Interviewer: The target is a cyanovirin-N domain-containing protein from Pseudogymnoascus: MHLKTCALSVALLSGLASAYVPIGYGQQLQNNDQANHWVVWVEGKSACPNSRTLGLLVKSPCGQKFKYDGVEYKLADCDQSNEPKSLVSGGVSWSCKLDHDKINCHSGTHDIVKHGYCK

The starting binder is a nanobody: QVQLVESGGGLVQVGGSLRLSCVVSGSVSRIFGMGWYRQAPGKRREMVADIFSDGVTYYAGSVKGRFTISRDNAKKTSYLQMNNVKPEDTGVYYCRLIGAYTYWGQGTQVTVSS

Predicted complex (target, then binder):
């Protein structure tokens, strides 16, 4: 009655070896006179329910850890305007590119202005 | 302090044209986008047009093909050219600036008369 051990081990290893996902980034708008927030999400998926807040736009988003599917990421190489130029995870690095878009969030969630993505 | 100053509002006949201007005064560290929103009495404020720092533009479906947003980066100014106006274009038009903060102007009235 112990036939499940090998299957569970294989599934867990496969899950931990999952490929990195592309990361969208931008700002979530706030009310008048409030600083906007840096946000990230999985590029190609809906940002509004899946975004992570990294802090105020007047501060750097770089070095802030976030996770998707058990994989930890950070934005990196921020310029003088706090714009990130790279994404890093586990010693791997990707370049970020500008790709502006407007994302309408529903149900009392503020809209997101996409800056770009990193992949 | 950052201020947005709108101008160019007023009375315009159906089918006519009007040009709105919004000048940014004060120090803004970075402009990611500028836009125009409008609000009719009893209705929610709605997006009319947005222009981002890379030149990409967006329009509400109701104004696409009739309105054109543009900007002059040297003058820190956004323009909304309103052509072939309709009665439903009546409302208060607000300039919006997206930087590290979101800024709004005080609004300028546009009234389309038949």
């Amino acid at each position: 009655m112990h036939l499940k051990t090998c299957a569970l081990s294989v599934a867990l290893l496969s899950g931990l070896a999952s490929a990195y996902v592309p990361i969208g980034y931008g700002q979530q708008l706030q009310n008048n006179d409030q600083a906007n927030h840096w946000v990230v999400w999985v590029e190609g998926k809906s940002a509004c329910p899946n975004s992570r807040t990294l802090g105020l736009l007047v501060k750097s988003p770089c070095g802030q850890k976030f996770k998707y599917d058990g994989v930890e990421y950070k934005l990196a190489d921020c310029d003088q305007s706090n714009e990130p130029k790279s994404l890093v995870s586990g010693g791997v690095s990707w370049s970020c590119k500008l790709d502006h878009d407007k994302i309408n969030c529903h149900s009392g969630t503020h809209d997101i202005v996409k800056h770009g993505y990193c992949k | 302090q950052v201020q947005l100053v709108e101008s160019g509002g007023g009375l315009v006949q159906v089918g006519g044209s009007l040009r709105l201007s919004c000048v940014v005064s004060g120090s803004v560290s970075r402009i990611f986008g500028m836009g125009w929103y409008r609000q009719a009495p009893g209705k929610r404020r709605e997006m009319v047009a947005d222009i981002f720092s890379d030149g990409v533009t967006y329009y509400a479906g109701s104004v696409k093909g009739r309105f054109t947003i543009s900007r002059d980066n040297a003058k820190k100014t956004s323009y909304l050219q309103m052509n072939n106006v309709k009665p439903e274009d009546t409302g208060v038009y607000y300039c919006r600036l997206i930087g590290a903060y979101t800024y709004w102007g005080q609004g300028t009235q546009v009234t389309v008369s038949s």

How does it sit on the target?

Designer: Numbering sequentially along each chain, rather than by an antibody scheme, the binder's CDR3 lies against target loop residues, including Leu29 and Asp33 to Asn36. CDR2 meets the target's His100, Asp101, Lys102 and Val113, while CDR1 reaches its Leu57, Ser81, Glu83 and His115. All the structures and binding effects here are computed, and only experiments could confirm them.

Interviewer: Do F52I and Y101R together strengthen or weaken the complex?

Designer: They are predicted to weaken it. The binder's Phe52 rests on target His100 and Val113, and its Tyr101 on Asp33, Gln34, Ala35 and Val58. Losing both rings may cost packing, but the variant has no reliable pose, and neither substitution can be blamed alone.

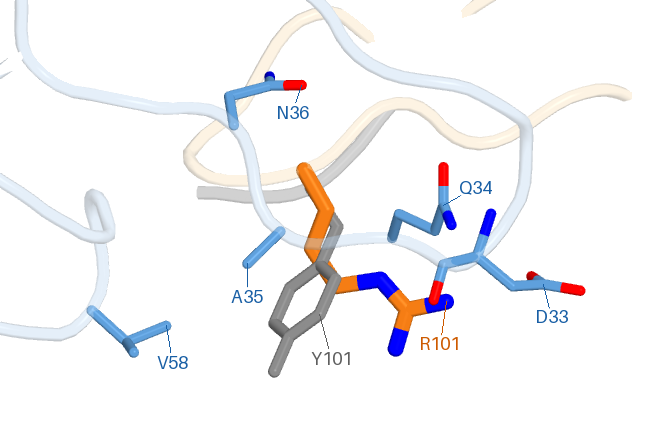
Y101R is overlaid on the earlier pose near target Asp33, Gln34 and Val58, with the old side chain gray, the new one orange and target residues blue. The close-ups each come from a single predicted structure, whose polar contacts are dashed; only those that persist from model to model count as bonds in the text.

Interviewer: Explain what S53W with Y101L does to binding.

Designer: The pair impairs predicted binding. Binder Ser53 only grazes target His100, and tryptophan adds considerable bulk there, while leucine removes the ring at 101. The model cannot place this variant with confidence, and either could be responsible.

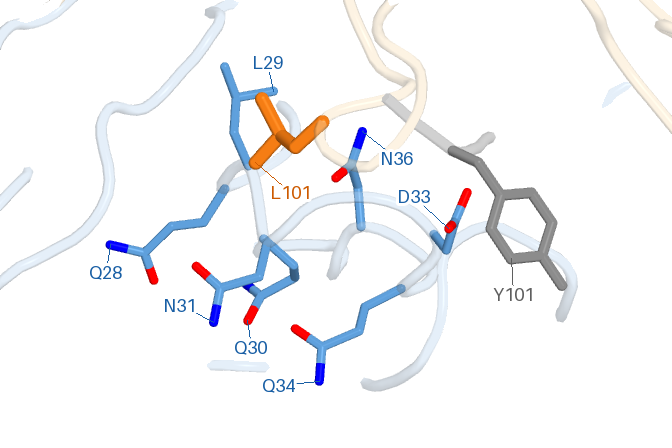
Y101L is overlaid on the earlier pose near target Leu29, Asp33 and Gln34.

Interviewer: Is T102S a favourable change?

Designer: No, it is predicted to be unfavourable in this round. Binder Thr102 hydrogen-bonds to target Asn36. Serine keeps the hydroxyl and loses a methyl group, but without a dependable pose the contacts don't explain the loss.

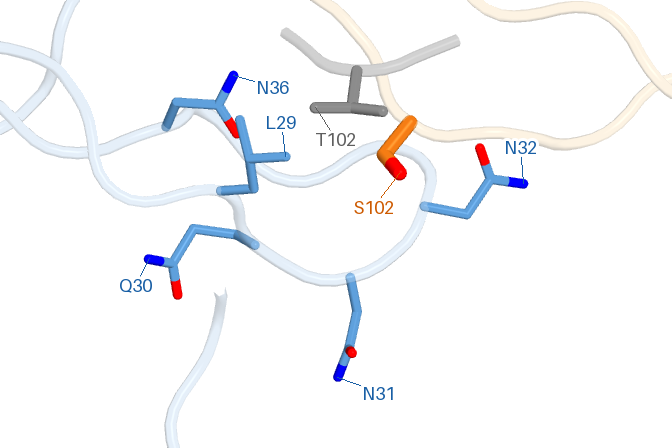
T102S is overlaid on the earlier pose near target Leu29, Gln30 and Asn36.

Interviewer: Following Y101H, how does the binder compare with the baseline, the best design so far?

Designer: It is expected to bind worse, so the starting design remains the baseline. This isolates binder Tyr101. The new pose is uncertain, but histidine's smaller ring may cover less of target Asp33 to Ala35 and Val58.

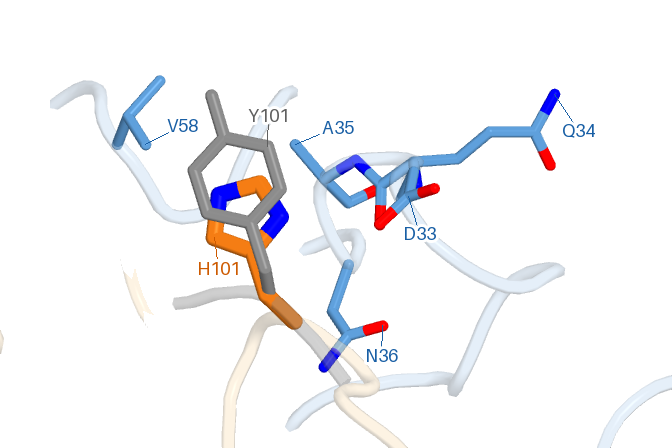
Y101H is overlaid on the earlier pose near target Asp33, Gln34, Ala35 and Val58.

Interviewer: Do F52L and Y58R strengthen or weaken the complex?

Designer: They weaken the modelled complex. Binder Tyr58 hydrogen-bonds to target Asp101 and the backbone of His100, beside the patch that binder Phe52 covers. Both CDR2 rings go at once and no clear pose emerges, so their effects can't be separated.

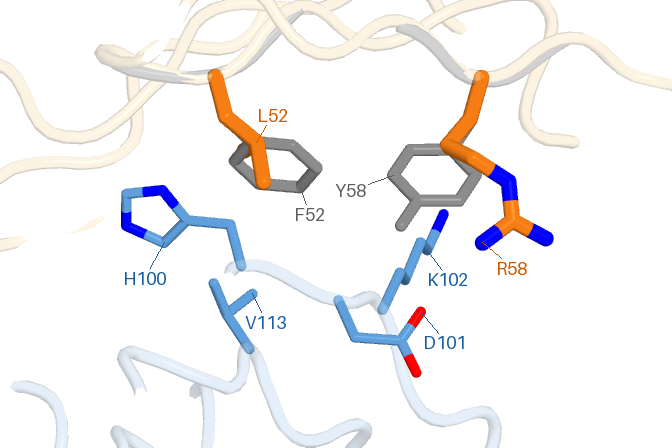
F52L and Y58R are overlaid on the earlier pose near target His100, Asp101, Lys102 and Val113.

Interviewer: What does Y58K do to binding?

Designer: It enhances predicted binding and becomes the baseline. Lysine trades tyrosine's hydrogen bonds for packing and a salt bridge with target Asp101. That charge pairing plausibly helps, although two other salt bridges disappear: binder Arg30 to target Glu83, and binder Asp50 to target Lys102.

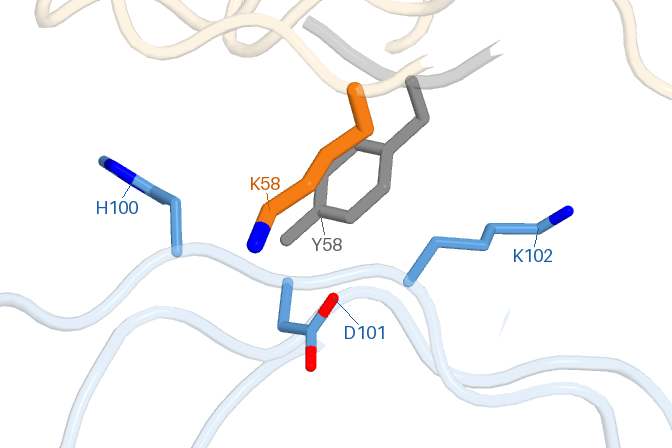
Y58K is shown with target His100, Asp101 and Lys102.

Interviewer: Could you say whether G99A is favourable?

Designer: It is computed to be unfavourable on this baseline. The backbone of binder Gly99 hydrogen-bonds to target Asn36. Alanine keeps that bond and adds one to Gln27, so the contacts don't account for the result.

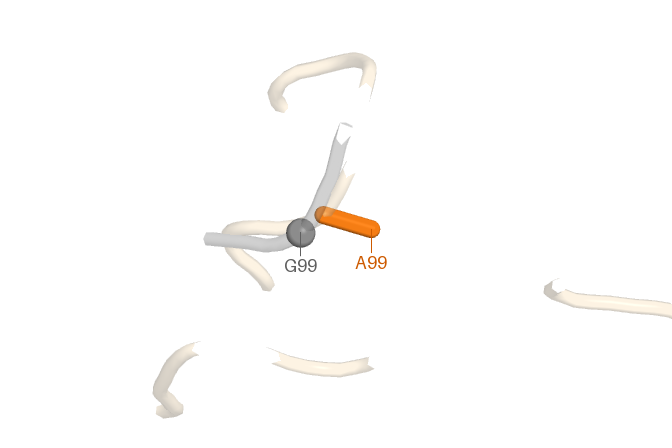
G99A is shown with no target residue close enough to draw.

Interviewer: How does the binder compare with the baseline after S53N?

Designer: It is predicted to bind worse, so the binder keeps Ser53. Both side chains merely brush target His100, which leaves the cause unclear.

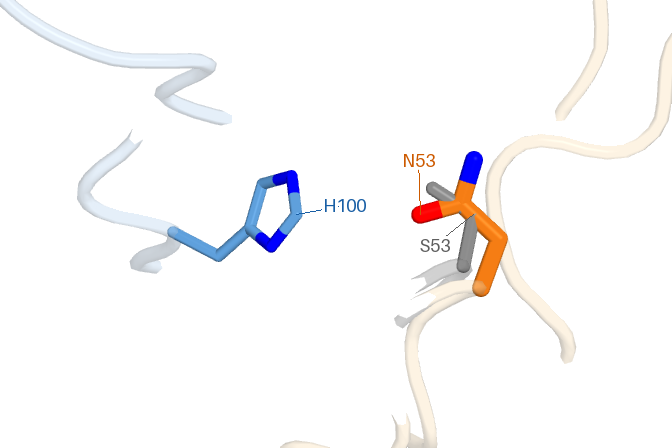
S53N is shown with target His100.

Interviewer: Do F52M and T102S together strengthen or weaken the complex?

Designer: They strengthen it in the prediction, and both are carried forward. Binder Phe52 lies against target His100, Asp101 and Val113, whereas Met52 lies against Lys102. At binder position 102, serine gives up the hydrogen bond to target Asn36 and touches that loop only lightly.

Elsewhere, the binder's Arg30 regains its salt bridge with target Glu83, and its Phe32 and Asp50 gain packing on target Gln27 and Lys102, respectively. The interface may be settling differently. T102S alone loses on an earlier baseline, but that doesn't establish that methionine deserves the credit here.

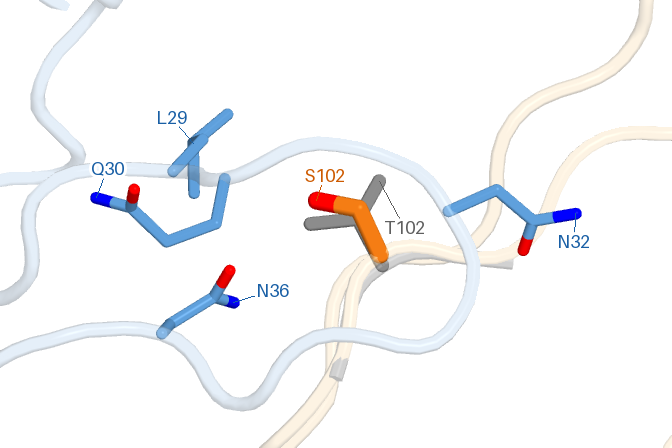
T102S is shown with target Leu29, Gln30, Asn32 and Asn36.

Interviewer: Explain what K58Y does to binding.

Designer: It greatly impairs predicted binding. Restoring tyrosine removes the charge that pairs with target Asp101, and the binder can no longer be placed reliably. Lysine stays, now preferred over tyrosine in two backgrounds.

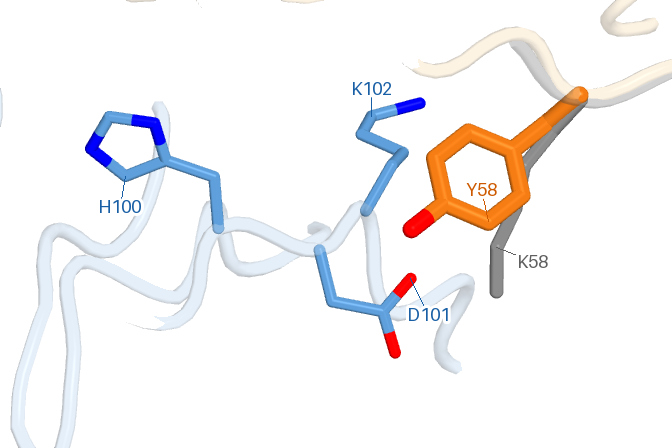
K58Y is overlaid on the earlier pose near target His100, Asp101 and Lys102.

Interviewer: Is D54E a favourable substitution?

Designer: It is about neutral in the prediction, so the binder keeps Asp54. Either acid rests against target His100 and hydrogen-bonds to it, suggesting the extra length adds little.

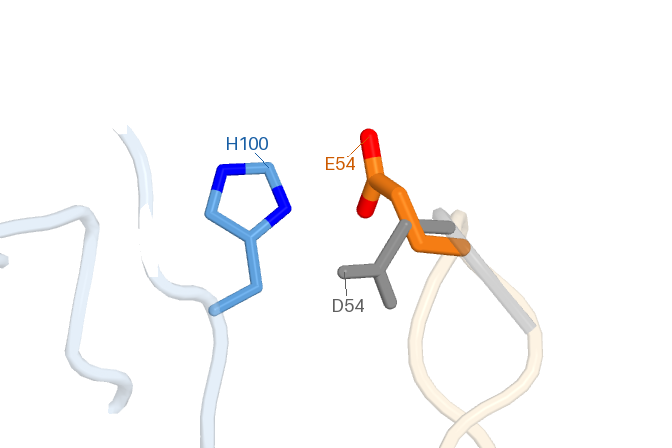
D54E is shown with target His100.

Interviewer: Following G99A on the present baseline, how does the binder compare?

Designer: It is predicted to bind better, and Ala99 joins the baseline. Its backbone hydrogen-bonds to target Gln27 and Asn36, just as glycine's now does, so the contacts offer no explanation. Alanine restricts backbone motion, which might help only with the fit adopted after F52M and T102S, given that it loses without them.

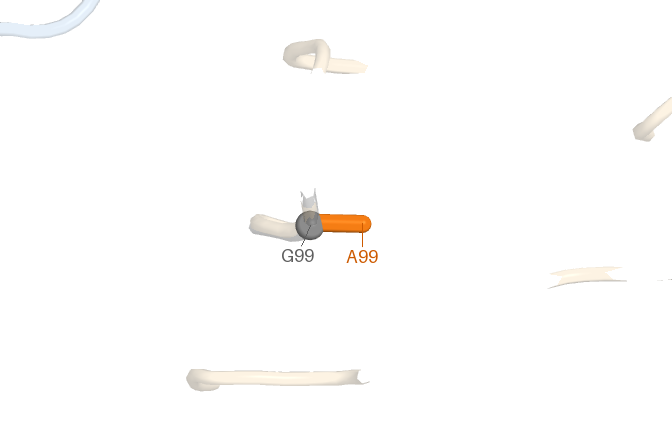
G99A is shown with no target residue near enough to appear.

Interviewer: Does S102Q strengthen or weaken the complex?

Designer: It weakens the modelled complex sharply. Binder Ser102 skims the target loop, while glutamine presses on target Leu29 and hydrogen-bonds to the Gln30 backbone. Meanwhile, binder Asp50 and Met52 lose their packing on target Lys102, and Met52 shifts to His100. The longer side chain may gain local contacts at the expense of the fit elsewhere.

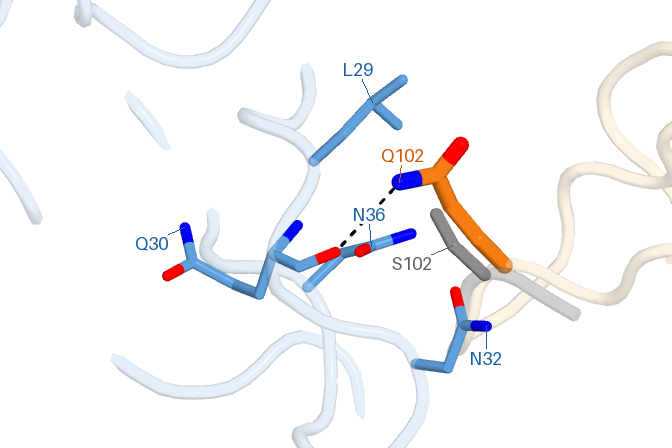
S102Q is shown with target Leu29, Gln30, Asn32 and Asn36.

Interviewer: What do D50R and I98K do to binding?

Designer: They severely impair predicted binding. In the baseline, binder Asp50 forms a salt bridge with target Lys102, and binder Ile98 sits against target Leu29 and Val113. There is no trustworthy new pose, but arginine would face a like charge and lysine would bring charge to a hydrophobic patch. Either could be costly.

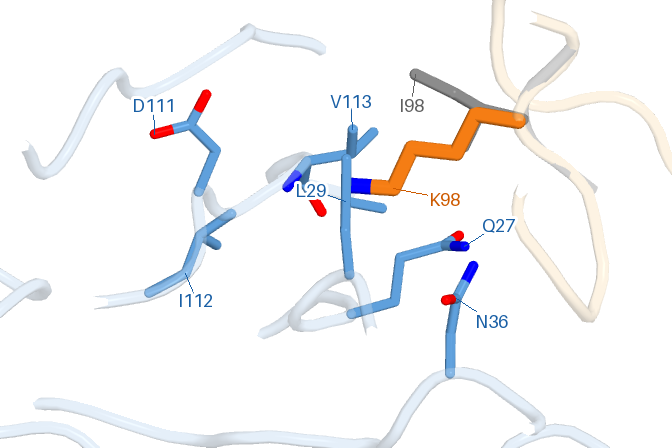
I98K is overlaid on the earlier pose near target Gln27, Leu29 and Val113.

Interviewer: Would you call D50P favourable?

Designer: No, it is predicted to be strongly unfavourable. Proline cannot pair with target Lys102 and may also distort the binder's strand. With no settled pose, I can't distinguish those effects.

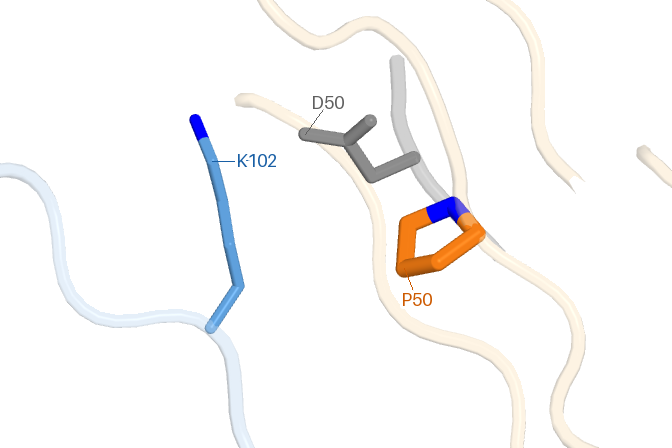
D50P is shown with target Lys102.

Interviewer: After K58F, how does the binder compare with the baseline?

Designer: It is expected to bind better, and the substitution is kept. The salt bridge to target Asp101 gives way to a ring lying across His100, Asp101, Lys102 and Val113, and binder Val56 gains contact with His100. In CDR1, Arg30 exchanges target Glu83 for a hydrogen bond to the Ser81 backbone, while Phe32 leaves target Gln27 and His115 and gains Val58.

So binder position 58 doesn't require a charge. Tyrosine's hydroxyl may keep the ring from settling as phenylalanine does, although the two are never compared in an otherwise identical binder.

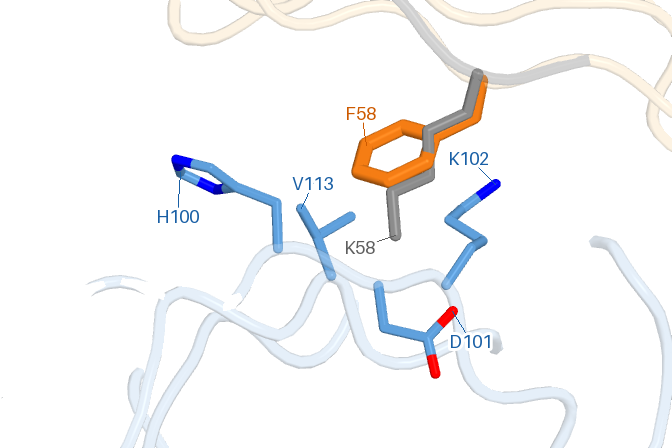
K58F is shown with the old binder overlaid on the new pose, near target His100, Asp101, Lys102 and Val113.

Interviewer: Which design is best overall?

Designer: The one carrying F52M, Y58F, G99A and T102S relative to the start. It is predicted to bind far better than the starting design, with a confidently modelled interface: QVQLVESGGGLVQVGGSLRLSCVVSGSVSRIFGMGWYRQAPGKRREMVADIMSDGVTFYAGSVKGRFTISRDNAKKTSYLQMNNVKPEDTGVYYCRLIAAYSYWGQGTQVTVSS

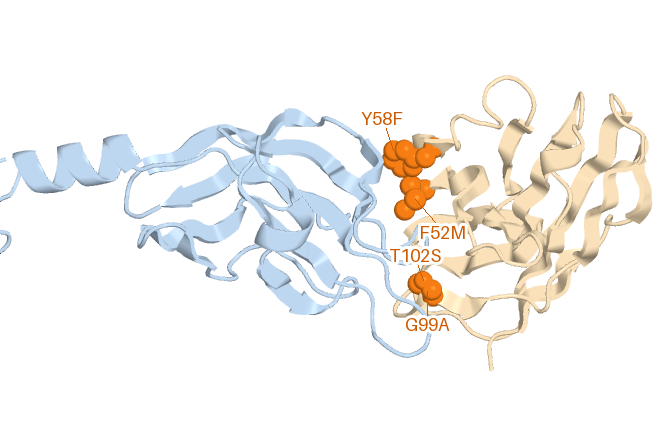
The whole final complex is shown with the target pale blue, the binder pale orange and side chains that differ from the start as orange spheres.

Interviewer: What does this target want from a binder?

Designer: Against the target's His100 to Lys102 and Val113, the predictions favour phenylalanine at binder position 58, with lysine next, and aspartate at 50 to pair with target Lys102. Methionine at 52 is supported only together with serine at 102.

In CDR3, they favour tyrosine at 101 against target Gln34 and Ala35, and backbone hydrogen bonds from 99 and 100 to target Asn36. Alanine at 99 helps once the binder has Met52 and Ser102. The best design also keeps hydrophobic Ile98 against target Leu29, while its Tyr37, Arg45, Arg96 and Trp104, all untested, gather around target Thr109.

The predictions argue against proline at 50, asparagine at 53, tyrosine at 58, histidine at 101, glutamine at 102, and positive charges at 50 and 98 together. They also favour judging each substitution in its current background, since an added contact need not improve the whole interface.